Tuning an antibody Fv against a Rap1a immunity protein domain

This site asks a binder to cover nonpolar methionine, isoleucine and proline side chains while satisfying the hydroxyls, charges and backbone groups scattered among them. It spans helices and loops of a Rap1a immunity protein domain-containing protein from Bdellovibrionota. All structures and binding effects here are computed, not measured.

Target sequence: MKTKLSILALVLAFGPYTLLQHAKVMDVPLGAFLGEWSYANGYDFSAKIFNNFACHKNEAVACSLLAELEARSGDMIQASNLTMKACSLGLSSACPQILE

Starting Fv: VH: QVQLVQSGAEVKKPGSSVKVSCKASGGSIRNYIISWVRQAPGQGLEWMGGIVLMFDAINYAQKFQGRVTITADESTSTAYMELSSLRSEDTAVYYCARTGDFTTSGDLAMKVWGQGTLVTVSS VL: AIRMTQSPSSVSASVGDRVTITCRASQGISNALAWYQQKPGRAPKLLISTASTLQSGVPSRFSGGGSGRGFTLTISSLQLEDFATYYCQQYSRFPWTFGQGTKVEIK

A model of the two together, with the target as the first chain:
């Protein structure tokens, strides 16, 4: 809890690019957490940065959240590509609908 | 083999609203982009907006921002477009259209079109 | 918004003619370009996606080319059923936009 609060303060004070520049603090679970937290709180710029980091590290949920952010900002081609990646990483909700 | 079946023609007075439905018969809408496109008599095609139901993401053309509302109901595979504060220049055929499945391909051309709904706005 | 400009606005042609329609985007759209055919009283029909991909059931006399900002639709030998209005449309970024249309008429 305290560690997550300190890192949130760094993001608020210095921005997500500054935190990523100091990569020793950022790991995949933290990047995914900050991506989800930023998304949930409507911080779209930070959400894109952190979910992009986590998606490059093959976190399926981060790819799906980034897809949604890209769709909202108007790039459905990129959103489609990210959705396909999330499916390939095991997120079934991002996969094609199976018809029985 | 999917069909988009739209609600019937409407005659409206200026200042009122119209809500057009678009049902995906034999298919779904979750993994697709549903767009609304209108065409005034003798004029070209005009994209009004689209919905990506998987993401609850909605985009409108600037011209219609504030007057158009696009919604969808996954359980009935139906999309809706509501246009408010109608004017005579809103007289047009209104189409819905669906892309291919964006979970399988980034080819997002509008492959399937509804039959169109004529909305006439006259005093 | 990305502006799409078609030329010509109309063309008068005979059966068997080669017809070329151009479409220019106000900014780069890669290959995110579709062509539609529309006959009077009918919904548009998708002919070509990704600038050059012919849709199933569309005659091979239709072809598309270009990328970036400049695109073409070519009908190699015009048939009676090809008299219609043709629209290009970009899907690179929302809002999606159409060209103003090109009407192909019988001479």
């Amino acid at each position: 809890m305290k560690t997550k609060l300190s890192i949130l303060a760094l993001v608020l004070a210095f921005g997500p690019y500054t935190l990523l520049q100091h990569a020793k603090v950022m790991d995949v679970p933290l990047g995914a957490f900050l991506g989800e937290w930023s998304y949930a709180n409507g911080y779209d710029f930070s959400a894109k940065i952190f979910n992009n980091f986590a998606c490059h590290k093959n976190e399926a949920v981060a790819c799906s959240l980034l897809a949604e952010l890209e769709a909202r900002s108007g790039d459905m081609i990129q959103a489609s590509n990210l959705t396909m990646k999330a499916c390939s990483l095991g997120l079934s909700s991002a996969c094609p609908q199976i018809l029985e | 083999q999917v069909q988009l079946v739209q609600s019937g023609a409407e005659v409206k007075k200026p200042g009122s609203s119209v809500k057009v439905s678009c049902k995906a018969s034999g298919g779904s809408i979750r993994n697709y982009i549903i767009s609304w496109v209108r065409q005034a008599p003798g004029q070209g095609l005009e994209w009004m907006g689209g919905i990506v139901l998987m993401f609850d993401a909605i985009n409108y053309a600037q011209k219609f921002q504030g007057r158009v509302t696009i919604t969808a109901d996954e359980s009935t595979s139906t999309a809706y477009m509501e246009l408010s504060s109608l004017r005579s220049e809103d007289t047009a055929v209104y189409y819905c259209a669906r892309t291919g499945d964006f979970t399988t391909s980034g080819d997002l051309a509008m492959k399937v079109w509804g039959q169109g709904t004529l909305v006439t706005v006259s005093s | 918004a990305i502006r799409m400009t078609q030329s010509p606005s109309s063309v008068s042609a005979s059966v068997g003619d080669r017809v070329t329609i151009t479409c220019r985007a106000s900014q780069g759209i890669s290959n995110a370009l579709a062509w539609y055919q529309q006959k009077p009283g009918r919904a548009p029909k998708l002919l070509i996606s990704t600038a050059s991909t012919l849709q199933s059931g569309v005659p091979s006399r239709f072809s598309g080319g270009g990328s970036g900002r400049g695109f073409t639709l070519t009908i190699s030998s015009l048939q009676l059923e090809d008299f219609a209005t043709y629209y290009c449309q970009q899907y690179s970024r929302f809002p999606w936009t159409f060209g103003q249309g090109t009407k192909v008429e019988i001479k």

Numbering is sequential along each chain. Antibody residues carry VH or VL, and unprefixed residues belong to the target. Each variant is built on and compared with the parent sequence, meaning the best design so far.

Variant 1 has valine in place of VH Ile33, a CDR-H1 residue resting against Met76. Relative to the parent sequence, the mutation makes the predicted interaction stronger, and it is carried forward. Valine keeps the same contact, so a slightly smaller branched side chain may simply fit better beside the methionine.

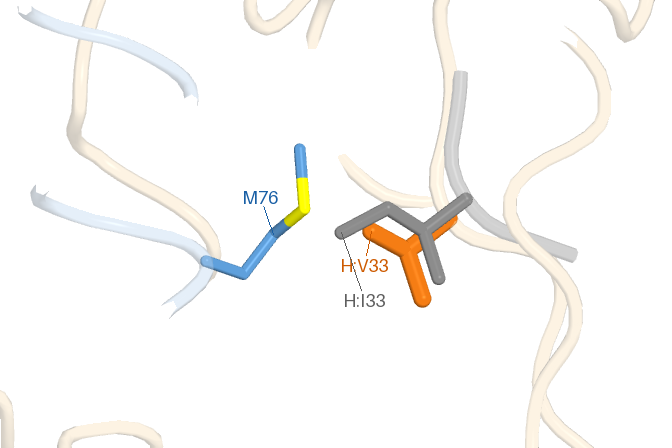
Valine (orange) in place of VH Ile33 (gray), with target Met76 in blue. These views use one predicted model apiece and draw its polar contacts as dashes; the text counts only contacts that most of the models share.

Variant 2 has leucine in place of VH Phe102, which packs against Met76 from CDR-H3 and hydrogen-bonds through its backbone to Ser80. Predicted binding after this mutation is much weaker, so phenylalanine stays. Leucine keeps the bond but leans on Ser80 instead of Met76, and several surrounding contacts shift. The ring probably helps seat the loop over the methionine.

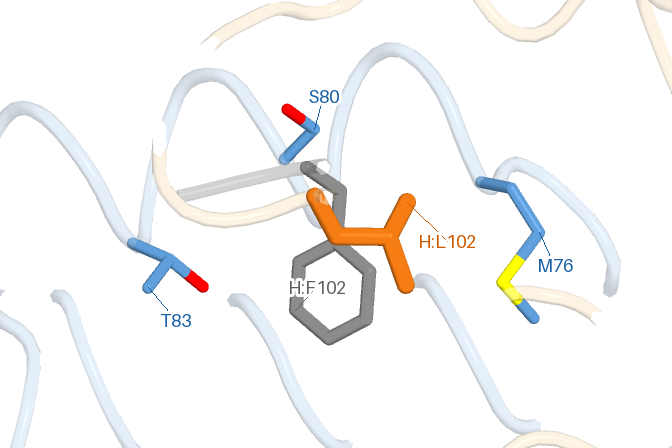
Leucine in place of VH Phe102, with target Met76, Ser80 and Thr83.

Variant 3 has phenylalanine in place of VH Ala57, which touches Ala71 and Arg72 from CDR-H2. When binding is computed, the result is near parity with the parent sequence, and alanine is retained. The ring meets the same two residues, so its bulk apparently finds nothing more to grip.

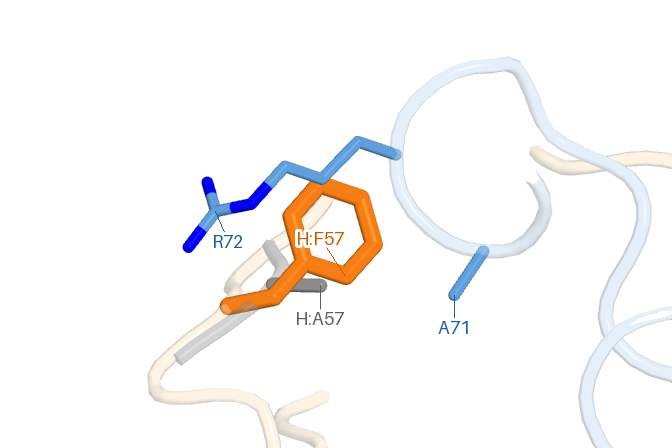
Phenylalanine in place of VH Ala57, with target Ala71 and Arg72.

Variant 4 has threonine in place of VL Ser92, which only grazes Gly74, Asp75 and Ile77 from CDR-L3. The predicted outcome is no real change in binding, and serine stays. Threonine is equally peripheral, which likely leaves its extra methyl with little to do.

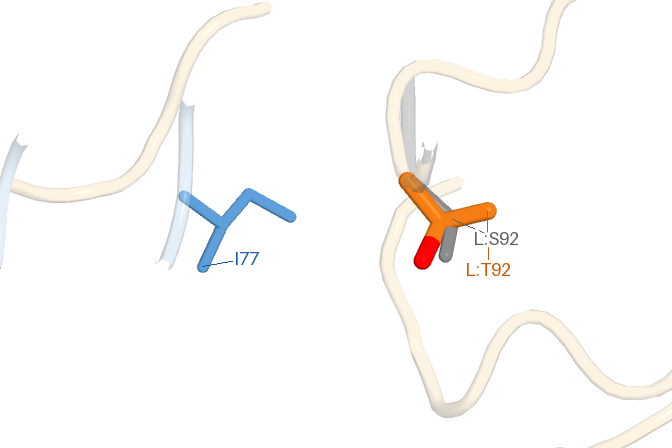
Threonine in place of VL Ser92, with target Ile77.

Variant 5 has serine in place of VH Gly106, a CDR-H3 residue in faint contact with Ile77, Ser80 and Met84. Predicted affinity stands above that of the parent sequence, and the mutation is kept. Serine forms a hydrogen bond to Asn81, plausibly helping by reaching a polar partner that glycine leaves unused.

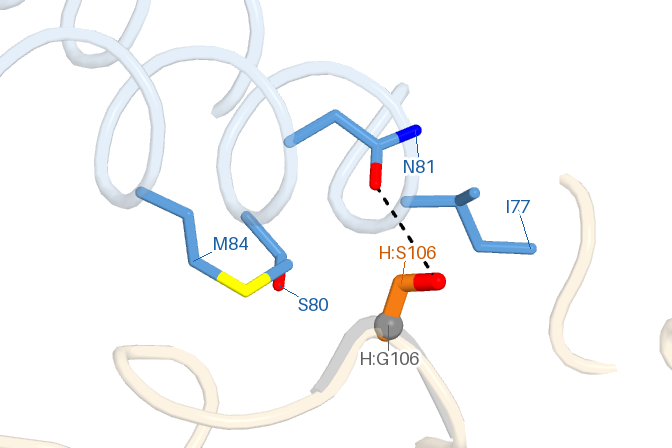
Serine in place of VH Gly106, with target Ile77, Ser80, Asn81 and Met84.

Variant 6 has tyrosine in place of VL Arg93, which reaches from CDR-L3 to hydrogen-bond with the Ser73 backbone and form a salt bridge with Asp75. This makes the modelled interaction far weaker, so arginine remains. No reliable bound arrangement emerges, but a rigid, neutral ring may be a poor substitute for a flexible, positive side chain here.

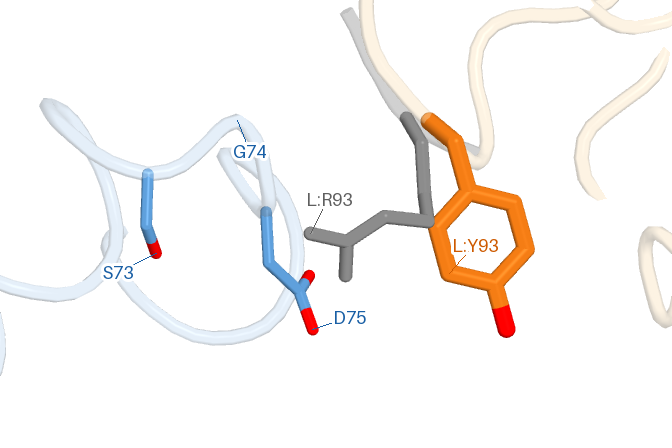
Tyrosine in place of VL Arg93, overlaid on the parent pose with target Ser73, Gly74 and Asp75.

Variant 7 has glutamate in place of VH Asp56, a CDR-H2 residue that just brushes Arg72. Computed binding afterward is about the same, and aspartate stays. Glutamate makes no lasting target contact, although VH Ser106 now meets Ile77. The length of this acid seems to matter little.

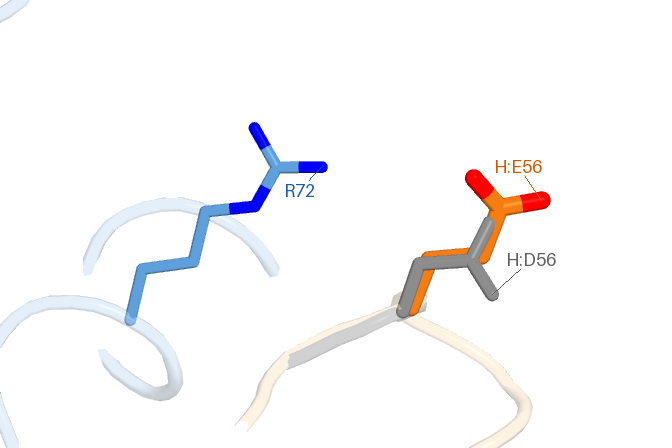
Glutamate in place of VH Asp56, with target Arg72.

Variant 8 has glutamate in place of VH Thr103, which lies against Thr83 and Pro96 from CDR-H3. The binding prediction shows a large loss relative to the parent sequence, and the mutation is dropped. The complex is too uncertain to assign contacts. One possibility is that a longer, charged group is costly to bury where threonine fits compactly.

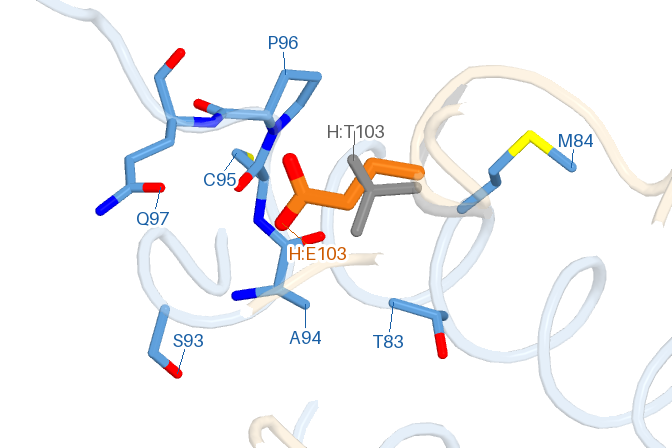
Glutamate in place of VH Thr103, overlaid on the parent pose with target Thr83, Met84 and Ser93 through Gln97.

Variant 9 has serine in place of VL Phe94, a CDR-L3 residue that covers Gly74 and Met76 and shares a backbone-to-backbone hydrogen bond with Gly74. The outcome is a large loss of predicted binding, so phenylalanine is retained. Serine preserves the Gly74 contacts but loses Met76, and VL Arg93 lets go of both its partners. The ring likely shields the methionine and steadies its own loop.

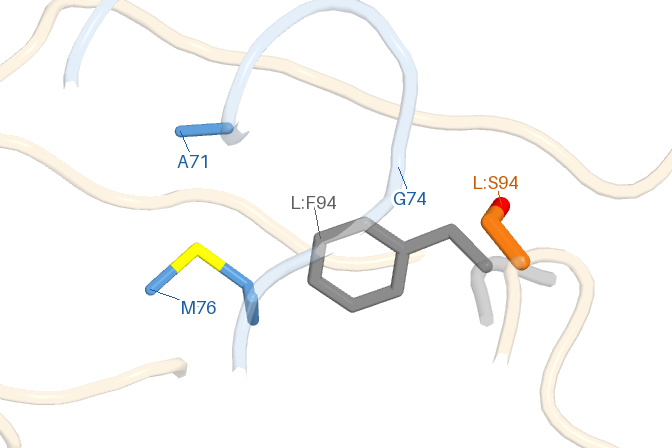
Serine in place of VL Phe94, with target Ala71, Gly74 and Met76.

Variant 10 has leucine in place of VH Ser105, whose backbone hydrogen-bonds to Ser80 from CDR-H3. Computed affinity falls far below that of the parent sequence, and serine stays. That bond survives, while the one from VH Asn59 to the Ala71 backbone disappears. Added bulk may shift the docking, but the contacts do not explain so large a loss.

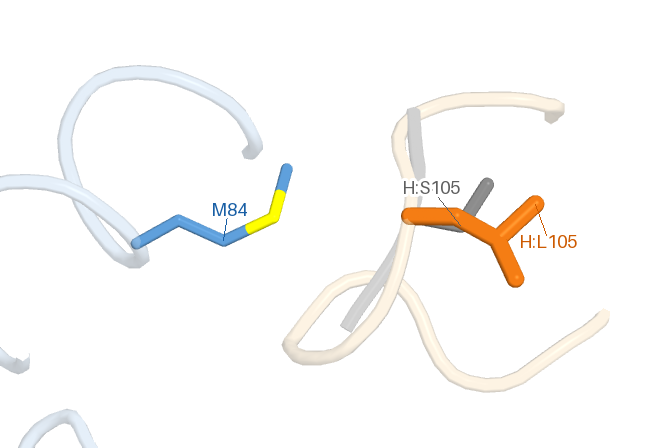
Leucine in place of VH Ser105, with target Met84.

Variant 11 has alanine in place of VH Val33, the CDR-H1 residue beside Met76. Relative to the parent sequence, this makes the predicted interaction much weaker, and valine remains. The Fv cannot be placed with confidence. Alanine is presumably too short to support the methionine, which with variant 1 suggests a narrow size preference.

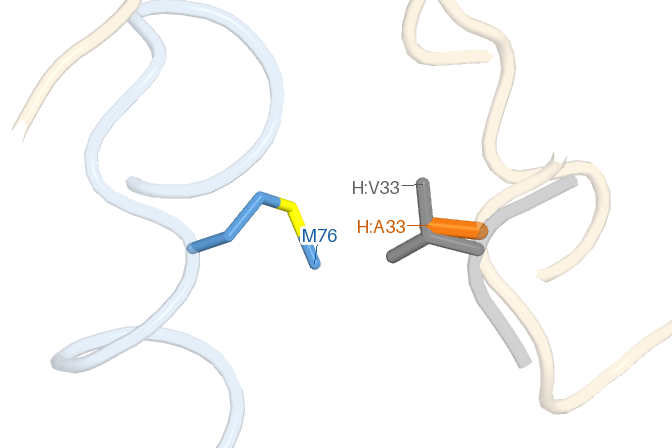
Alanine in place of VH Val33, with target Met76.

Variant 12 has tyrosine in place of VH Phe55, a CDR-H2 residue that contacts Ala67, Glu68, Ala71 and Met76 and bonds through its backbone to Arg72. Modelled binding after the mutation is stronger, and tyrosine joins the parent sequence. It gives up packing with Ala71 and Met76, keeps the rest and adds a hydrogen bond to Thr83. VH Arg30 also bonds to the Ser93 backbone, and VH Phe102 reaches Thr83. The hydroxyl probably anchors the ring, with those adjustments perhaps contributing.

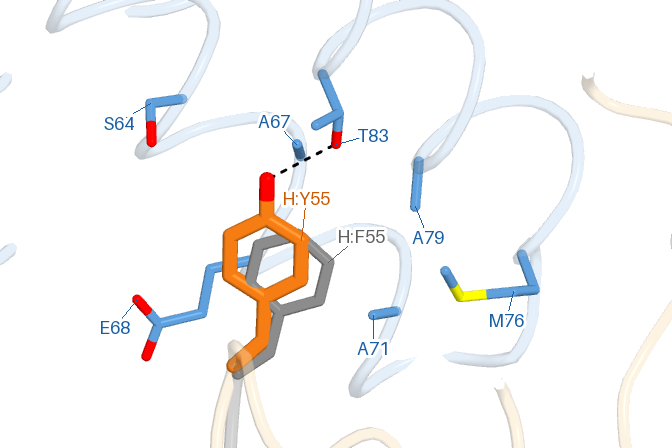
Tyrosine in place of VH Phe55, with target residues including Ala67, Glu68, Ala71, Met76 and Thr83.

Variant 13 has serine in place of VH Phe102, which now touches both Met76 and Thr83 alongside its backbone bond to Ser80. Computed binding shows a large loss against the parent sequence, so the mutation is discarded. Serine holds no stable contact, and CDR-H1 loses links to Met76, Ser93 and Gln97. VH Tyr55 picks up Met76 and Ala79, but apparently cannot make up for the missing ring.

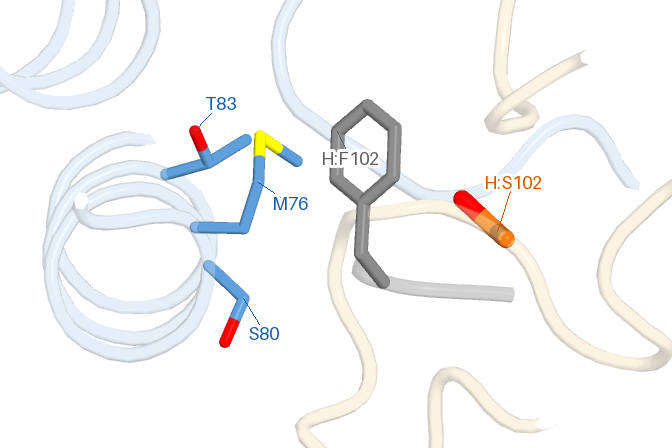
Serine in place of VH Phe102, with target Met76, Ser80 and Thr83.

Variant 14 has lysine in place of VL Arg93, the partner of Asp75 and the Ser73 backbone. The modelled outcome is no real change in binding, and arginine stays. Lysine keeps the Ser73 bond without the salt bridge, and VH Ser28 loses its bond to Gln97. Taken with variant 6, this suggests that a flexible, positive hydrogen-bond donor matters more than the salt bridge itself.

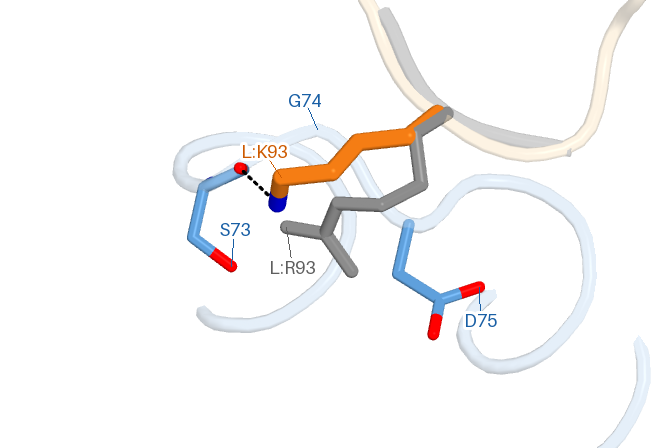
Lysine in place of VL Arg93, with target Ser73, Gly74 and Asp75.

Variant 15 has leucine in place of VH Phe102, this time with VH Ser106 and VH Tyr55 present and the phenylalanine contacting Met76, Ser80 and Thr83. Predicted affinity stands below that of the parent sequence, so phenylalanine remains. Leucine bonds to and rests on Ser80 but misses Met76 and Thr83. VH Tyr55 gains Met76 and Ala79, while two CDR-H1 hydrogen bonds vanish. Hydrophobicity alone seems insufficient without the ring's reach and shape.

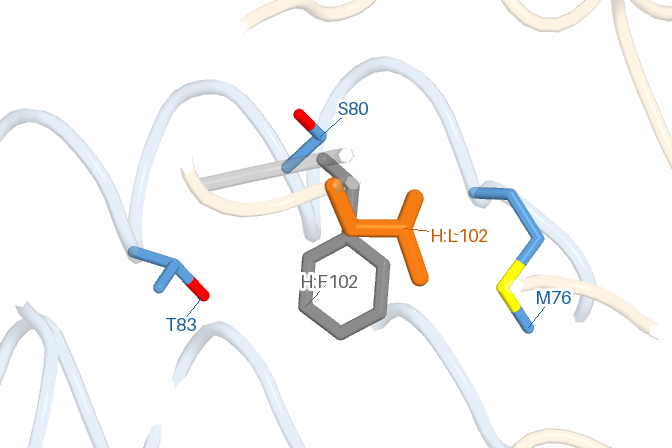
Leucine in place of VH Phe102, with target Met76, Ser80 and Thr83.

Variant 16 has tyrosine in place of VH Asn31, which skims Cys95, Pro96 and Gln97 from CDR-H1. This makes the predicted interaction neither appreciably stronger nor weaker, and asparagine is retained. Tyrosine settles against Gln97, but VH Ser28 and VH Arg30 lose their hydrogen bonds and VH Phe102 leaves Thr83. The gain and losses may cancel.

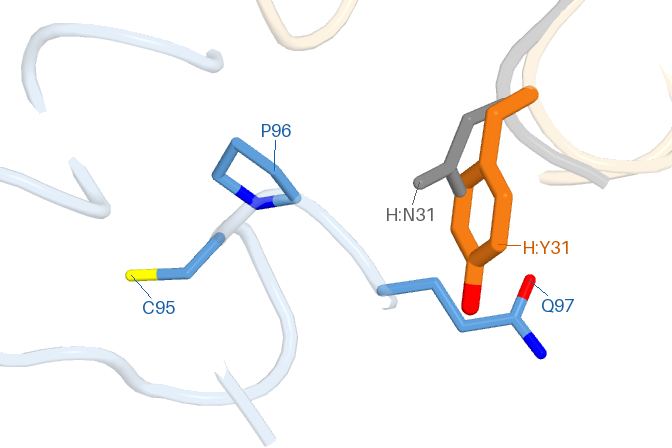
Tyrosine in place of VH Asn31, with target Cys95, Pro96 and Gln97.

Variant 17 has asparagine in place of VH Tyr55, which lies against Ala67 and Glu68 and hydrogen-bonds to Thr83 and, through its backbone, Arg72. Predicted binding afterward is far weaker, so tyrosine stays. There is no dependable model of this complex. Asparagine can form hydrogen bonds, but likely lacks the packing surface and length of either aromatic residue.

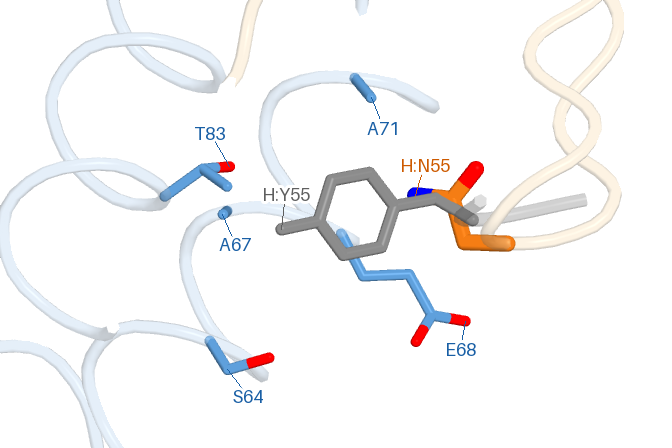
Asparagine in place of VH Tyr55, overlaid on the parent pose with target Ser64, Ala67, Glu68, Ala71 and Thr83.

The best design is variant 12, which combines VH Val33, VH Tyr55 and VH Ser106 with an unchanged VL. It is predicted to bind far better than the starting Fv, and its interface is modelled with confidence.

Final Fv: VH: QVQLVQSGAEVKKPGSSVKVSCKASGGSIRNYVISWVRQAPGQGLEWMGGIVLMYDAINYAQKFQGRVTITADESTSTAYMELSSLRSEDTAVYYCARTGDFTTSSDLAMKVWGQGTLVTVSS VL: AIRMTQSPSSVSASVGDRVTITCRASQGISNALAWYQQKPGRAPKLLISTASTLQSGVPSRFSGGGSGRGFTLTISSLQLEDFATYYCQQYSRFPWTFGQGTKVEIK

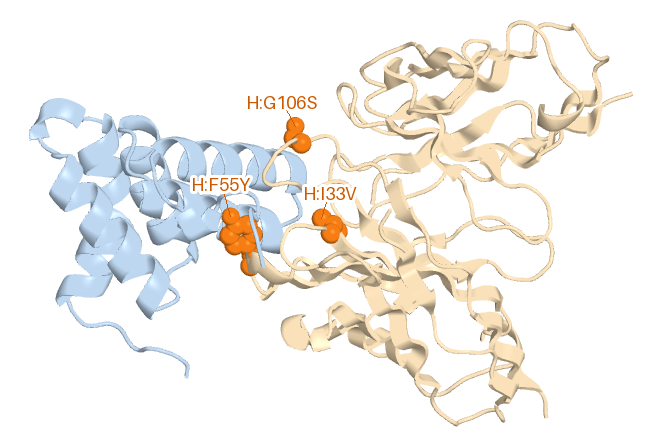
The final complex, with the target in pale blue, the Fv in pale orange and the mutated side chains as orange spheres.

For this target, the predictions favor a nonpolar enclosure around Met76. That means phenylalanine rings at VH 102 and VL 94 and a valine-sized side chain at VH 33, with the untested VH Val52 and VH Leu108 completing the cover.

Around that core, they favor tyrosine at VH 55 to combine packing with a bond to Thr83, and arginine or lysine at VL 93 to reach the Ser73 backbone. CDR-H3 does best with compact, neutral residues at VH Thr103, VH Ser105 and VH Ser106. The bond from VH Ser106 to Asn81 is not among the final contacts, so the reason for its benefit remains tentative.

The predictions argue against removing the interface rings, shrinking VH 33 to alanine, or placing glutamate at VH 103, leucine at VH 105 or tyrosine at VL 93. The larger side chains tried at VH 31, VH 56, VH 57 and VL 92 are tolerated but bring no expected gain in binding.